# An antibody Fv against the archaeal protein KGY66_03395

The target was KGY66_03395, a DNA-binding protein from a Thermoplasmatota archaeon.

Target sequence: MADEDELEELKKKKMQELKEKQGSEEVQEEAKQQMEAQKKAMLRKVMTPDARERLGRVRMARPQLAEQIESQIIALAQRGGTEGKIDDETLKKLLKKLSGQKKEINIKRR

Starting Fv: VH: QVKLVESGGGVVQPGRSLRLSCEASGFTSISDADHWVRQAPGKGLEWVAVIDGLLGHKYYADSVKGRFTISRDNSKNTVFMQMDSLRAEDTAVYYCHRDNIFPYSPEVYWGQGTLVTVSS VL: DIQMTQSPSTLSASVGDRVTITCRASQSINSYLAWYQQKAGKAPKLLIYKASSLQSGVPSRFSGSGSETDFTLTISSLQPDDVATYYCQQSRTVRLTFGQGTKVEIK

Computed backbone of the complex, before any changes:
């Protein structure tokens, strides 16, 4: 009799703990999705479609370079440092600068 | 590792122009942003202008907008400020200052400053 | 533009005293605040970045705290070498702004 009542209370407590854990994971996943959506929206706001398409191709071949460029564009945009949209020609120049900058660093360090 | 050296200061009459230069030695990154910051005698620091290394966008303090122009010559690793229609209140030490587009970066540099005196 | 209000304007203390300087932003700047030290005739020197991170080569008696709008620079034990003017600066926007400065003196 008492063992059945104790068992039932234990089941309720365990169910509550699982519900709370699941809710925390859902909140974390929703926050991550909102962050990614905000990142995409910022890039659409400050880049032309052709520039975003080129960045997508860079991401497929060189994902670390794409992430680096995205983080720099977003950092500047969040500080209010962008005017107009980054077009395809500007993105090409940025890609060239980053590649040259890495070569220059390696040469200096020998 | 980066060293900034300003030049071009001097004594001029109101309404005249001066051009300041800031030569950078060492490595230059597209993450760099170059500023001019001024300090009137006995006064605090006042931000004047910036040009960013990523997009080349330029911003100015309201007190100098339309009179001052910041620019950069990447081939010489040199930042300029053309100062037109100078006024007595522009009298200050002008510092070249380099920071980073990432606002939490410790990579900051200052030049020694160059004195601009605007007086009759 | 983001206004940075610094207090006090002048501070006089004895060697060994704990010194506290405050800085308030007119809007949230997250933790994108730097503290600078400037001695007469010299360029500003970075002490603290990201509100609380100590720059390399800066003595550990300097510390920073705060976030959003309210920030503090603390000198745990004032030394004669610390006589200078101190500035806070926000980097939340590309248009930097400085506090008006705090002149620190020894009694």
């Amino acid at each position: 009799m008492a063992d059945e009542d104790e068992l039932e209370e234990l089941k309720k407590k365990k169910m509550q703990e699982l519900k709370e854990k699941q809710g925390s994971e859902e909140v974390q996943e929703e926050a991550k999705q909102q962050m990614e959506a905000q990142k995409k929206a910022m890039l659409r706001k400050v880049m032309t479609p052709d520039a975003r398409e080129r960045l997508g191709r860079v991401r497929m071949a060189r994902p670390q370079l794409a992430e680096q460029i995205e983080s720099q564009i977003i950092a500047l945009a969040q500080r209010g440092g962008t005017e107009g949209k980054i077009d395809d020609e500007t993105l090409k120049k940025l890609l060239k600068k980053l590649s040259g900058q890495k070569k220059e660093i390696n040469i200096k360090r020998r | 590792q980066v060293k900034l050296v300003e030049s071009g200061g001097g004594v001029v009459q109101p309404g005249r122009s001066l051009r300041l230069s800031c030569e950078a030695s060492g490595f230059t990154s597209i993450s760099d942003a170059d500023h001019w910051v001024r300090q009137a005698p006995g006064k605090g620091l006042e931000w004047v202008a910036v040009i960013d290394g990523l997009l080349g966008h330029k911003y100015y303090a309201d007190s100098v907008k339309g009179r001052f122009t910041i620019s950069r010559d990447n081939s010489k690793n040199t930042v300029f400020m053309q100062m037109d229609s100078l006024r007595a209140e522009d009298t200050a030490v002008y510092y070249c200052h380099r920071d980073n587009i990432f606002p939490y970066s410790p990579e900051v540099y200052w030049g020694q400053g160059t004195l601009v005196t605007v007086s009759s | 533009d983001i206004q940075m209000t610094q207090s006090p304007s002048t501070l006089s203390a004895s060697v060994g005293d704990r010194v506290t300087i405050t800085c308030r932003a007119s809007q949230s700047i997250n933790s994108y605040l730097a503290w600078y030290q400037q001695k007469a005739g010299k360029a500003p020197k970075l002490l603290i970045y990201k509100a609380s991170s100590l720059q390399s080569g800066v003595p550990s008696r300097f510390s920073g705290s705060g976030s959003e709008t309210d920030f503090t620079l603390t000198i745990s034990s004032l030394q004669p070498d610390d006589v200078a003017t101190y500035y806070c600066q926000q980097s939340r926007t590309v248009r930097l702004t400085f506090g008006q400065g705090t002149k620190v003196e020894i009694k």

The site centred on the target's helix bearing Gln72, Leu76 and Arg79, the loop that follows it, and a neighbouring helix bearing Leu94 and Leu98. All structures and binding outcomes here were computed, and none was measured.

Numbering is sequential along each chain. Binder residues are marked VH or VL, and unmarked residues belong to the target. The template is the best design at each stage.

## 1. VH 30 and VH 57

With phenylalanine in place of both VH Ile30 and VH His57, the variant was predicted to outperform the starting design. VH Phe30 kept the packing on Gln72 and Leu98. VH Phe57 gave up the histidine's hydrogen bonds to the Gly81 and Glu83 backbone and lay against Thr82 and Thr90. Those bonds were evidently dispensable, though neither ring can take sole credit. This became the template.

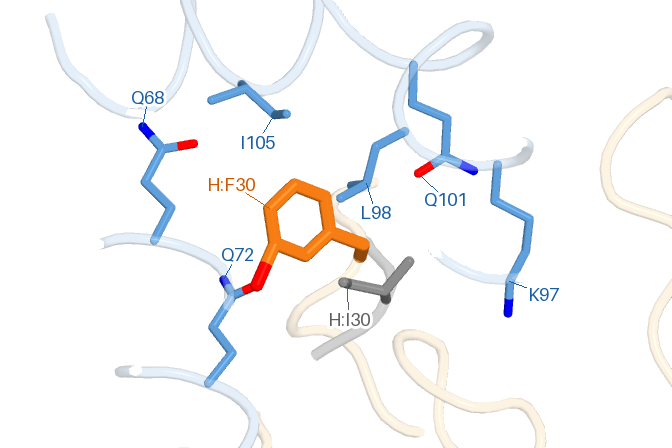
Phenylalanine (orange) in place of VH Ile30 (gray), with target residues including Gln72 and Leu98 in blue. Dashes in these pictures mark polar contacts in a single prediction; some don't hold up in repeat predictions, and the text doesn't count them.

## 2. VH 29 and VL 92

Glutamate in place of VH Ser29, with tyrosine in place of VL Arg92, greatly hindered predicted binding. The serine had touched Lys108, and the arginine had hydrogen-bonded to the Gln78 backbone. Losing that bond may have mattered, but there was no reliable pose to inspect.

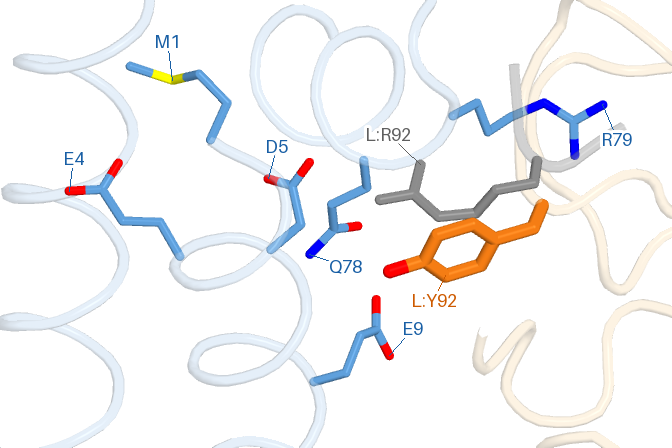
Tyrosine in place of VL Arg92, with target Gln78 and Arg79.

## 3. VH 29 and VH 57

Predicted recognition deteriorated sharply with asparagine in place of VH Ser29 and tryptophan in place of VH Phe57. No convincing complex emerged. The indole may have been too large beside Thr82 and Thr90, although this variant and the previous one both removed VH Ser29.

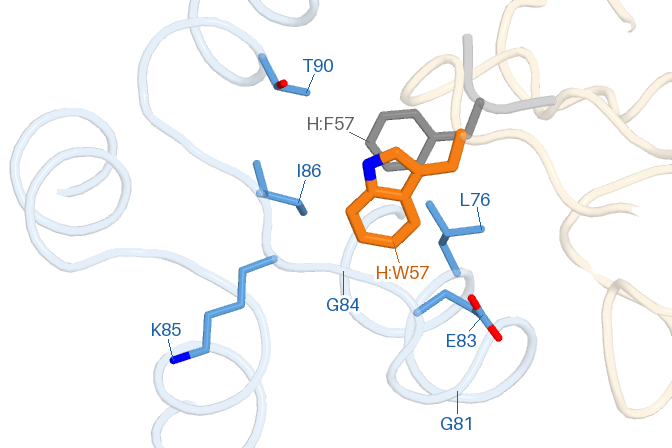
Tryptophan in place of VH Phe57, with target Leu76, Ile86 and Thr90.

## 4. VH 52

When the binder carried phenylalanine in place of VH Asp52, its predicted affinity rose. The aspartate had sat against Leu76, whereas the ring packed on both Leu76 and Arg79. The pose shifted, bringing VH Leu54 onto Leu98, VH Leu55 onto Leu94, and VH Phe30 into a backbone hydrogen bond with Gln72. Removing a charge from beside a leucine probably made that surface easier to bury. This became the template.

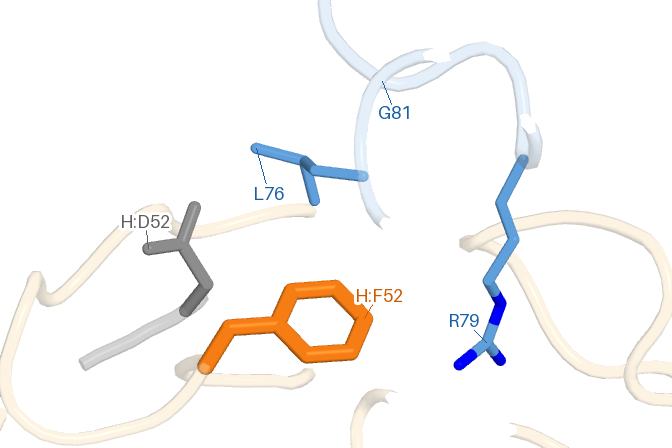
Phenylalanine in place of VH Asp52, with target Leu76, Arg79 and Gly81.

## 5. VH 55 and VH 109

With arginine in place of VH Leu55 and histidine in place of VH Tyr109, the variant fell far below the template in predicted binding. Its pose could not be trusted. The tyrosine had made no steady contact, so a charge introduced against Leu94, where the leucine had packed, was the likelier cause.

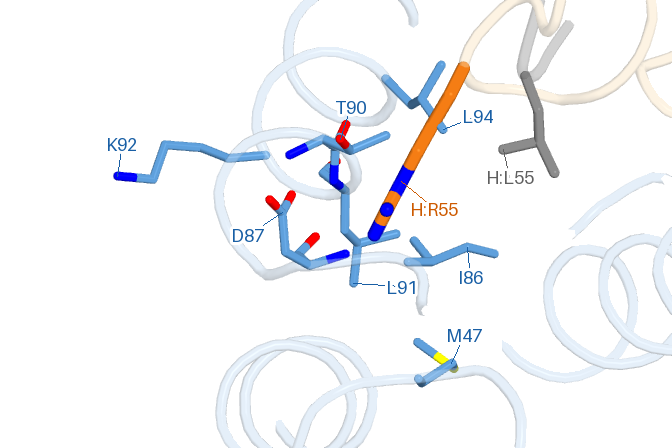
Arginine in place of VH Leu55, overlaid on the earlier pose, with target Ile86, Leu91 and Leu94.

## 6. VH 105 and VL 32

Glycine in place of VH Ser105, with methionine in place of VL Tyr32, hindered modelled binding. Neither position touched the target steadily, before or after. Yet the pose moved, and VH Asn100 and VH Ile101 lost their backbone hydrogen bonds to Arg79. The effect was presumably indirect, perhaps through a looser CDR-H3.

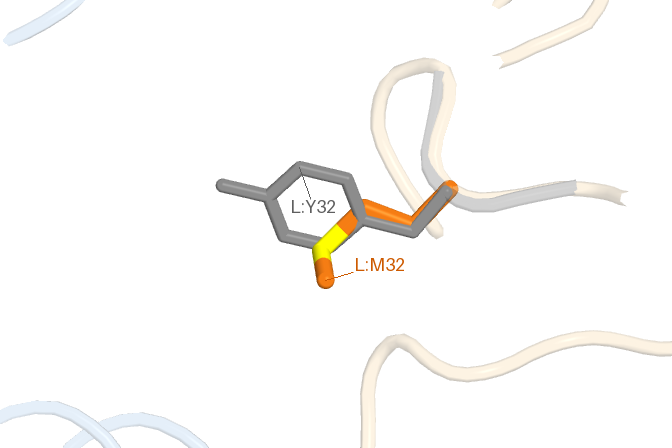
Methionine in place of VL Tyr32, with the old binder overlaid on the new pose and no target residue near enough to draw.

## 7. VH 30 and VH 101

Recognition was expected to deteriorate severely with glutamine in place of VH Phe30 and arginine in place of VH Ile101. The phenylalanine had covered Leu65, Gln68, Gln72 and Leu98, and the isoleucine had packed on Gln72 and Leu76. No credible pose remained, plausibly because polar groups now faced these leucines, with a positive charge near Arg79.

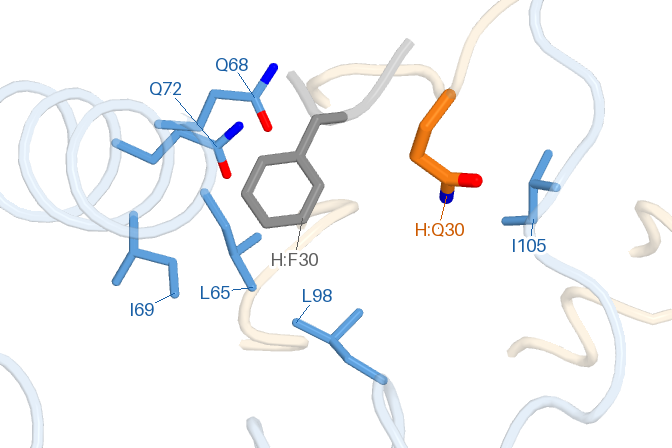
Glutamine in place of VH Phe30, overlaid on the earlier pose, with target Leu65, Gln72 and Leu98.

## 8. VH 52 and VH 107

With valine in place of VH Phe52 and glutamine in place of VH Glu107, predicted affinity held about steady. The valine only grazed Leu76, and VH 107 stayed out of contact. This suggested that shedding the aspartate had mattered more than gaining a ring, although a new backbone hydrogen bond from VH Leu54 to Gln72 may have compensated. The template was kept.

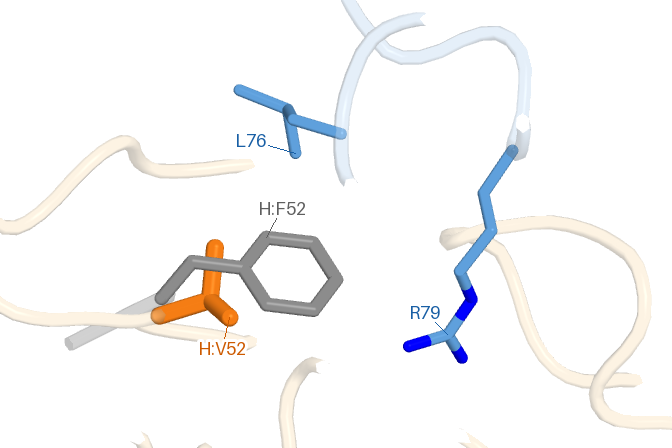
Valine in place of VH Phe52, with target Leu76 and Arg79.

## 9. VL 32 and VL 94

With arginine in place of VL Tyr32 and phenylalanine in place of VL Val94, the variant was predicted to underperform the template by a wide margin. The arginine formed a salt bridge with Asp5 but came close to the like-charged Arg79. The phenylalanine kept the valine's contacts and added Gly80. In the shifted pose, VH Asp99 paired with Arg79, while VH Asn100 and VH Ile101 lost their backbone bonds to it. The new salt bridges apparently could not offset the disturbance.

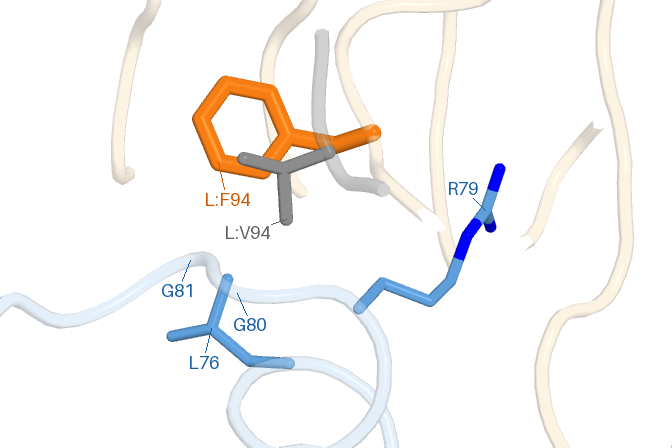
Phenylalanine in place of VL Val94, with target Arg79, Gly80 and Gly81.

## 10. VH 59 and VL 91

Tryptophan in place of VH Tyr59, with aspartate in place of VL Ser91, impaired computed binding. The tryptophan still packed on Leu76 but lost the tyrosine's packing and hydrogen bond at Gly81, a possible source of the decline. VL 91 kept its backbone bond to Arg79, while VH Asn100 lost its own as the pose moved.

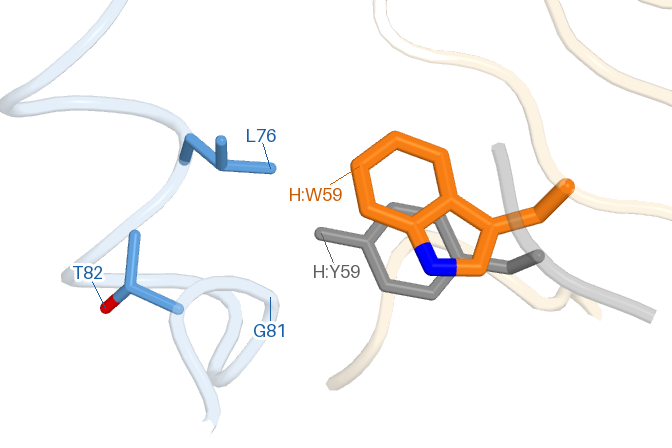
Tryptophan in place of VH Tyr59, with target Leu76, Gly81 and Thr82.

## 11. VH 54 and VH 107

Predicted recognition continued essentially unaltered with isoleucine in place of VH Leu54 and aspartate in place of VH Glu107. The isoleucine preserved the Leu98 packing and added a backbone hydrogen bond to Gln72, and VH 107 again made no steady contact. Both substitutions were conservative, and neither was carried forward.

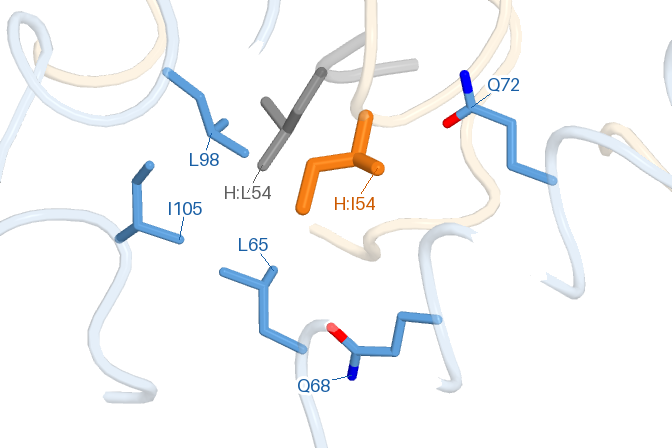
Isoleucine in place of VH Leu54, with target Gln72 and Leu98.

## 12. VH 102

When the binder carried tyrosine in place of VH Phe102, its predicted affinity fell. The phenylalanine had rested on Ser71, Gln72 and Ala75. In the shifted pose the tyrosine lay against Arg110 instead, and VH Asn100 and VH Pro103 lost contacts with Arg79. The helix face probably could not accommodate the added hydroxyl.

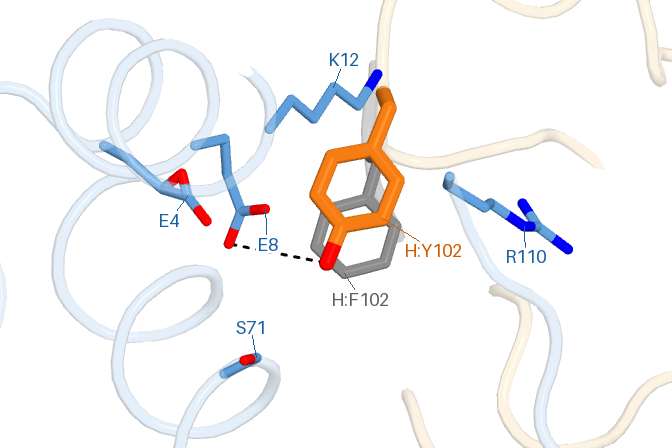
Tyrosine in place of VH Phe102, with the old binder overlaid on the new pose and target Ser71 and Arg110 nearby.

## 13. VH 52 and VH 104

With tryptophan in place of VH Phe52 and arginine in place of VH Tyr104, the variant was predicted to outperform the template. The indole spread across Gln72, Ala75 and Leu76. The arginine formed a salt bridge with Glu8 on the acidic N-terminal helix, where the tyrosine had made no steady contact. The pose shifted, and VH Leu55 reached Leu95. Broader packing and charge pairing may both have contributed, and this became the template.

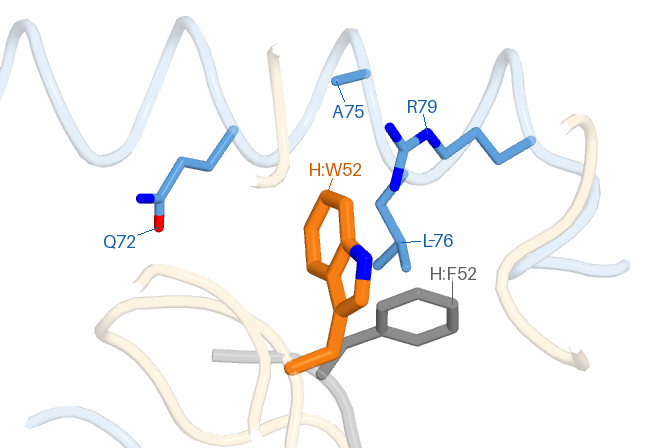
Tryptophan in place of VH Phe52, with target Gln72, Ala75 and Leu76.

## 14. VH 52 and VL 93

Phenylalanine in place of VH Trp52, with glutamine in place of VL Thr93, hindered predicted binding. The smaller ring held Ala75 and Leu76 but no longer covered Gln72, and VH Phe102 left Glu4. The glutamine made a backbone hydrogen bond to Arg79, which the threonine had only brushed. The result suggested that the indole mattered, without isolating it.

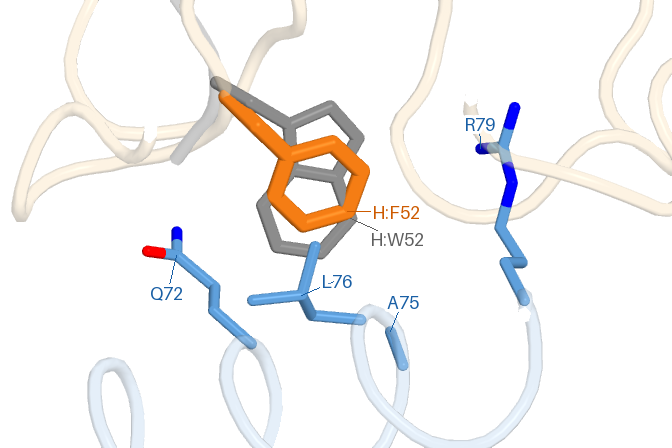
Phenylalanine in place of VH Trp52, with target Gln72, Ala75 and Leu76.

## 15. VH 59

Modelled recognition deteriorated drastically with leucine in place of VH Tyr59, and no dependable pose was found. The tyrosine had packed on Leu76 and Gly81 and hydrogen-bonded to the Gly81 backbone. Taken with the earlier tryptophan, this single substitution suggested that the position needed both the ring and its hydroxyl.

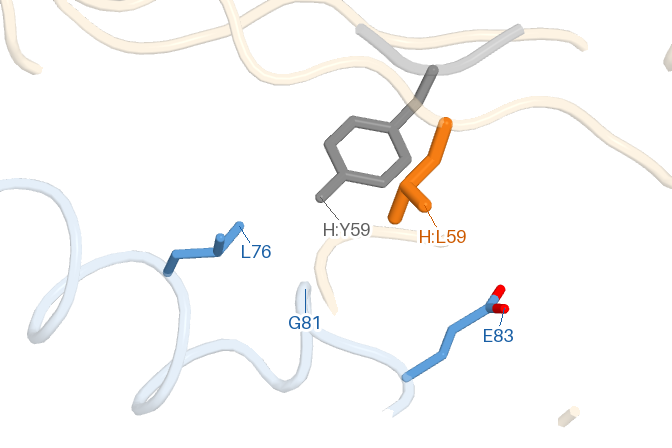
Leucine in place of VH Tyr59, with target Leu76, Gly81 and Glu83.

## 16. VH 103 and VL 91

With leucine in place of VH Pro103 and lysine in place of VL Ser91, predicted affinity fell steeply. Both original residues had touched the target only lightly. The leucine packed on Arg79 and made a backbone hydrogen bond to Asp5, and the lysine made one to Arg79. However, VH Leu54 lost its packing on Gln68 and Gln72, and VH Leu55 left Leu95. These contacts did not readily explain so large a drop.

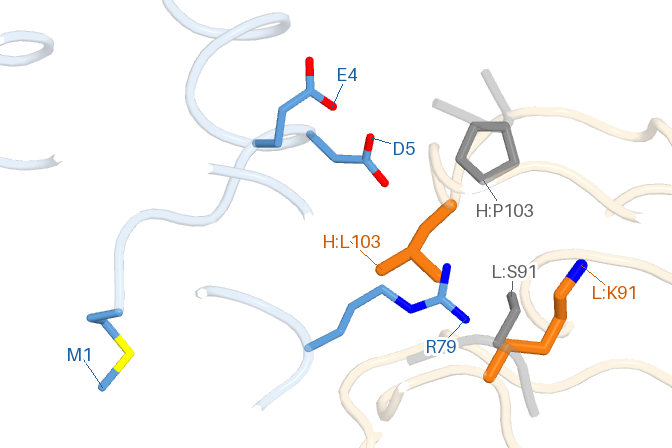
Leucine in place of VH Pro103 and lysine in place of VL Ser91, with target Glu4, Asp5 and Arg79.

## What the target wants from a binder

Variant 13 was the best overall, with a confidently modelled interface and far better predicted binding than the start. It carried VH Phe30, VH Trp52, VH Phe57 and VH Arg104.

Final Fv: VH: QVKLVESGGGVVQPGRSLRLSCEASGFTSFSDADHWVRQAPGKGLEWVAVIWGLLGFKYYADSVKGRFTISRDNSKNTVFMQMDSLRAEDTAVYYCHRDNIFPRSPEVYWGQGTLVTVSS VL: DIQMTQSPSTLSASVGDRVTITCRASQSINSYLAWYQQKAGKAPKLLIYKASSLQSGVPSRFSGSGSETDFTLTISSLQPDDVATYYCQQSRTVRLTFGQGTKVEIK

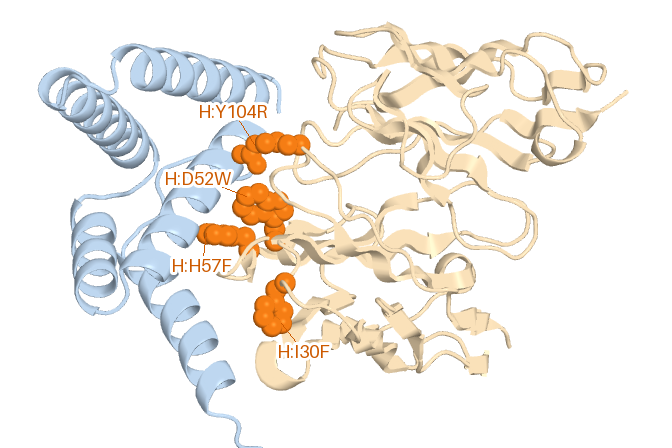
The final complex, with the target pale blue, the binder pale orange, and side chains that differ from the start as orange spheres.

The predictions favored a largely nonpolar cover for the central helix and nearby leucines. This meant an uncharged residue at VH 52, with tryptophan in the best design, and phenylalanine at VH 102 over Ser71, Gln72 and Ala75. Aliphatic side chains suited VH 54, VH 55 and VH 101, and VH Phe57 settled among Leu76, Ile86 and Leu94.

The favored polar contacts were precise. VH Tyr59 bonded to the Gly81 backbone, VL Arg92 to the Gln78 backbone, and the backbones of VH Ile101 and VL Val94 to Arg79. At the edge, VH Arg104 paired with Glu8.

The predictions argued against replacing VH Tyr59 or adding a hydroxyl at VH 102. Less certainly, because the substitutions came in pairs, they disfavored charges against the leucines, positive groups near Arg79, and changes at VH Ser29 or VH Pro103.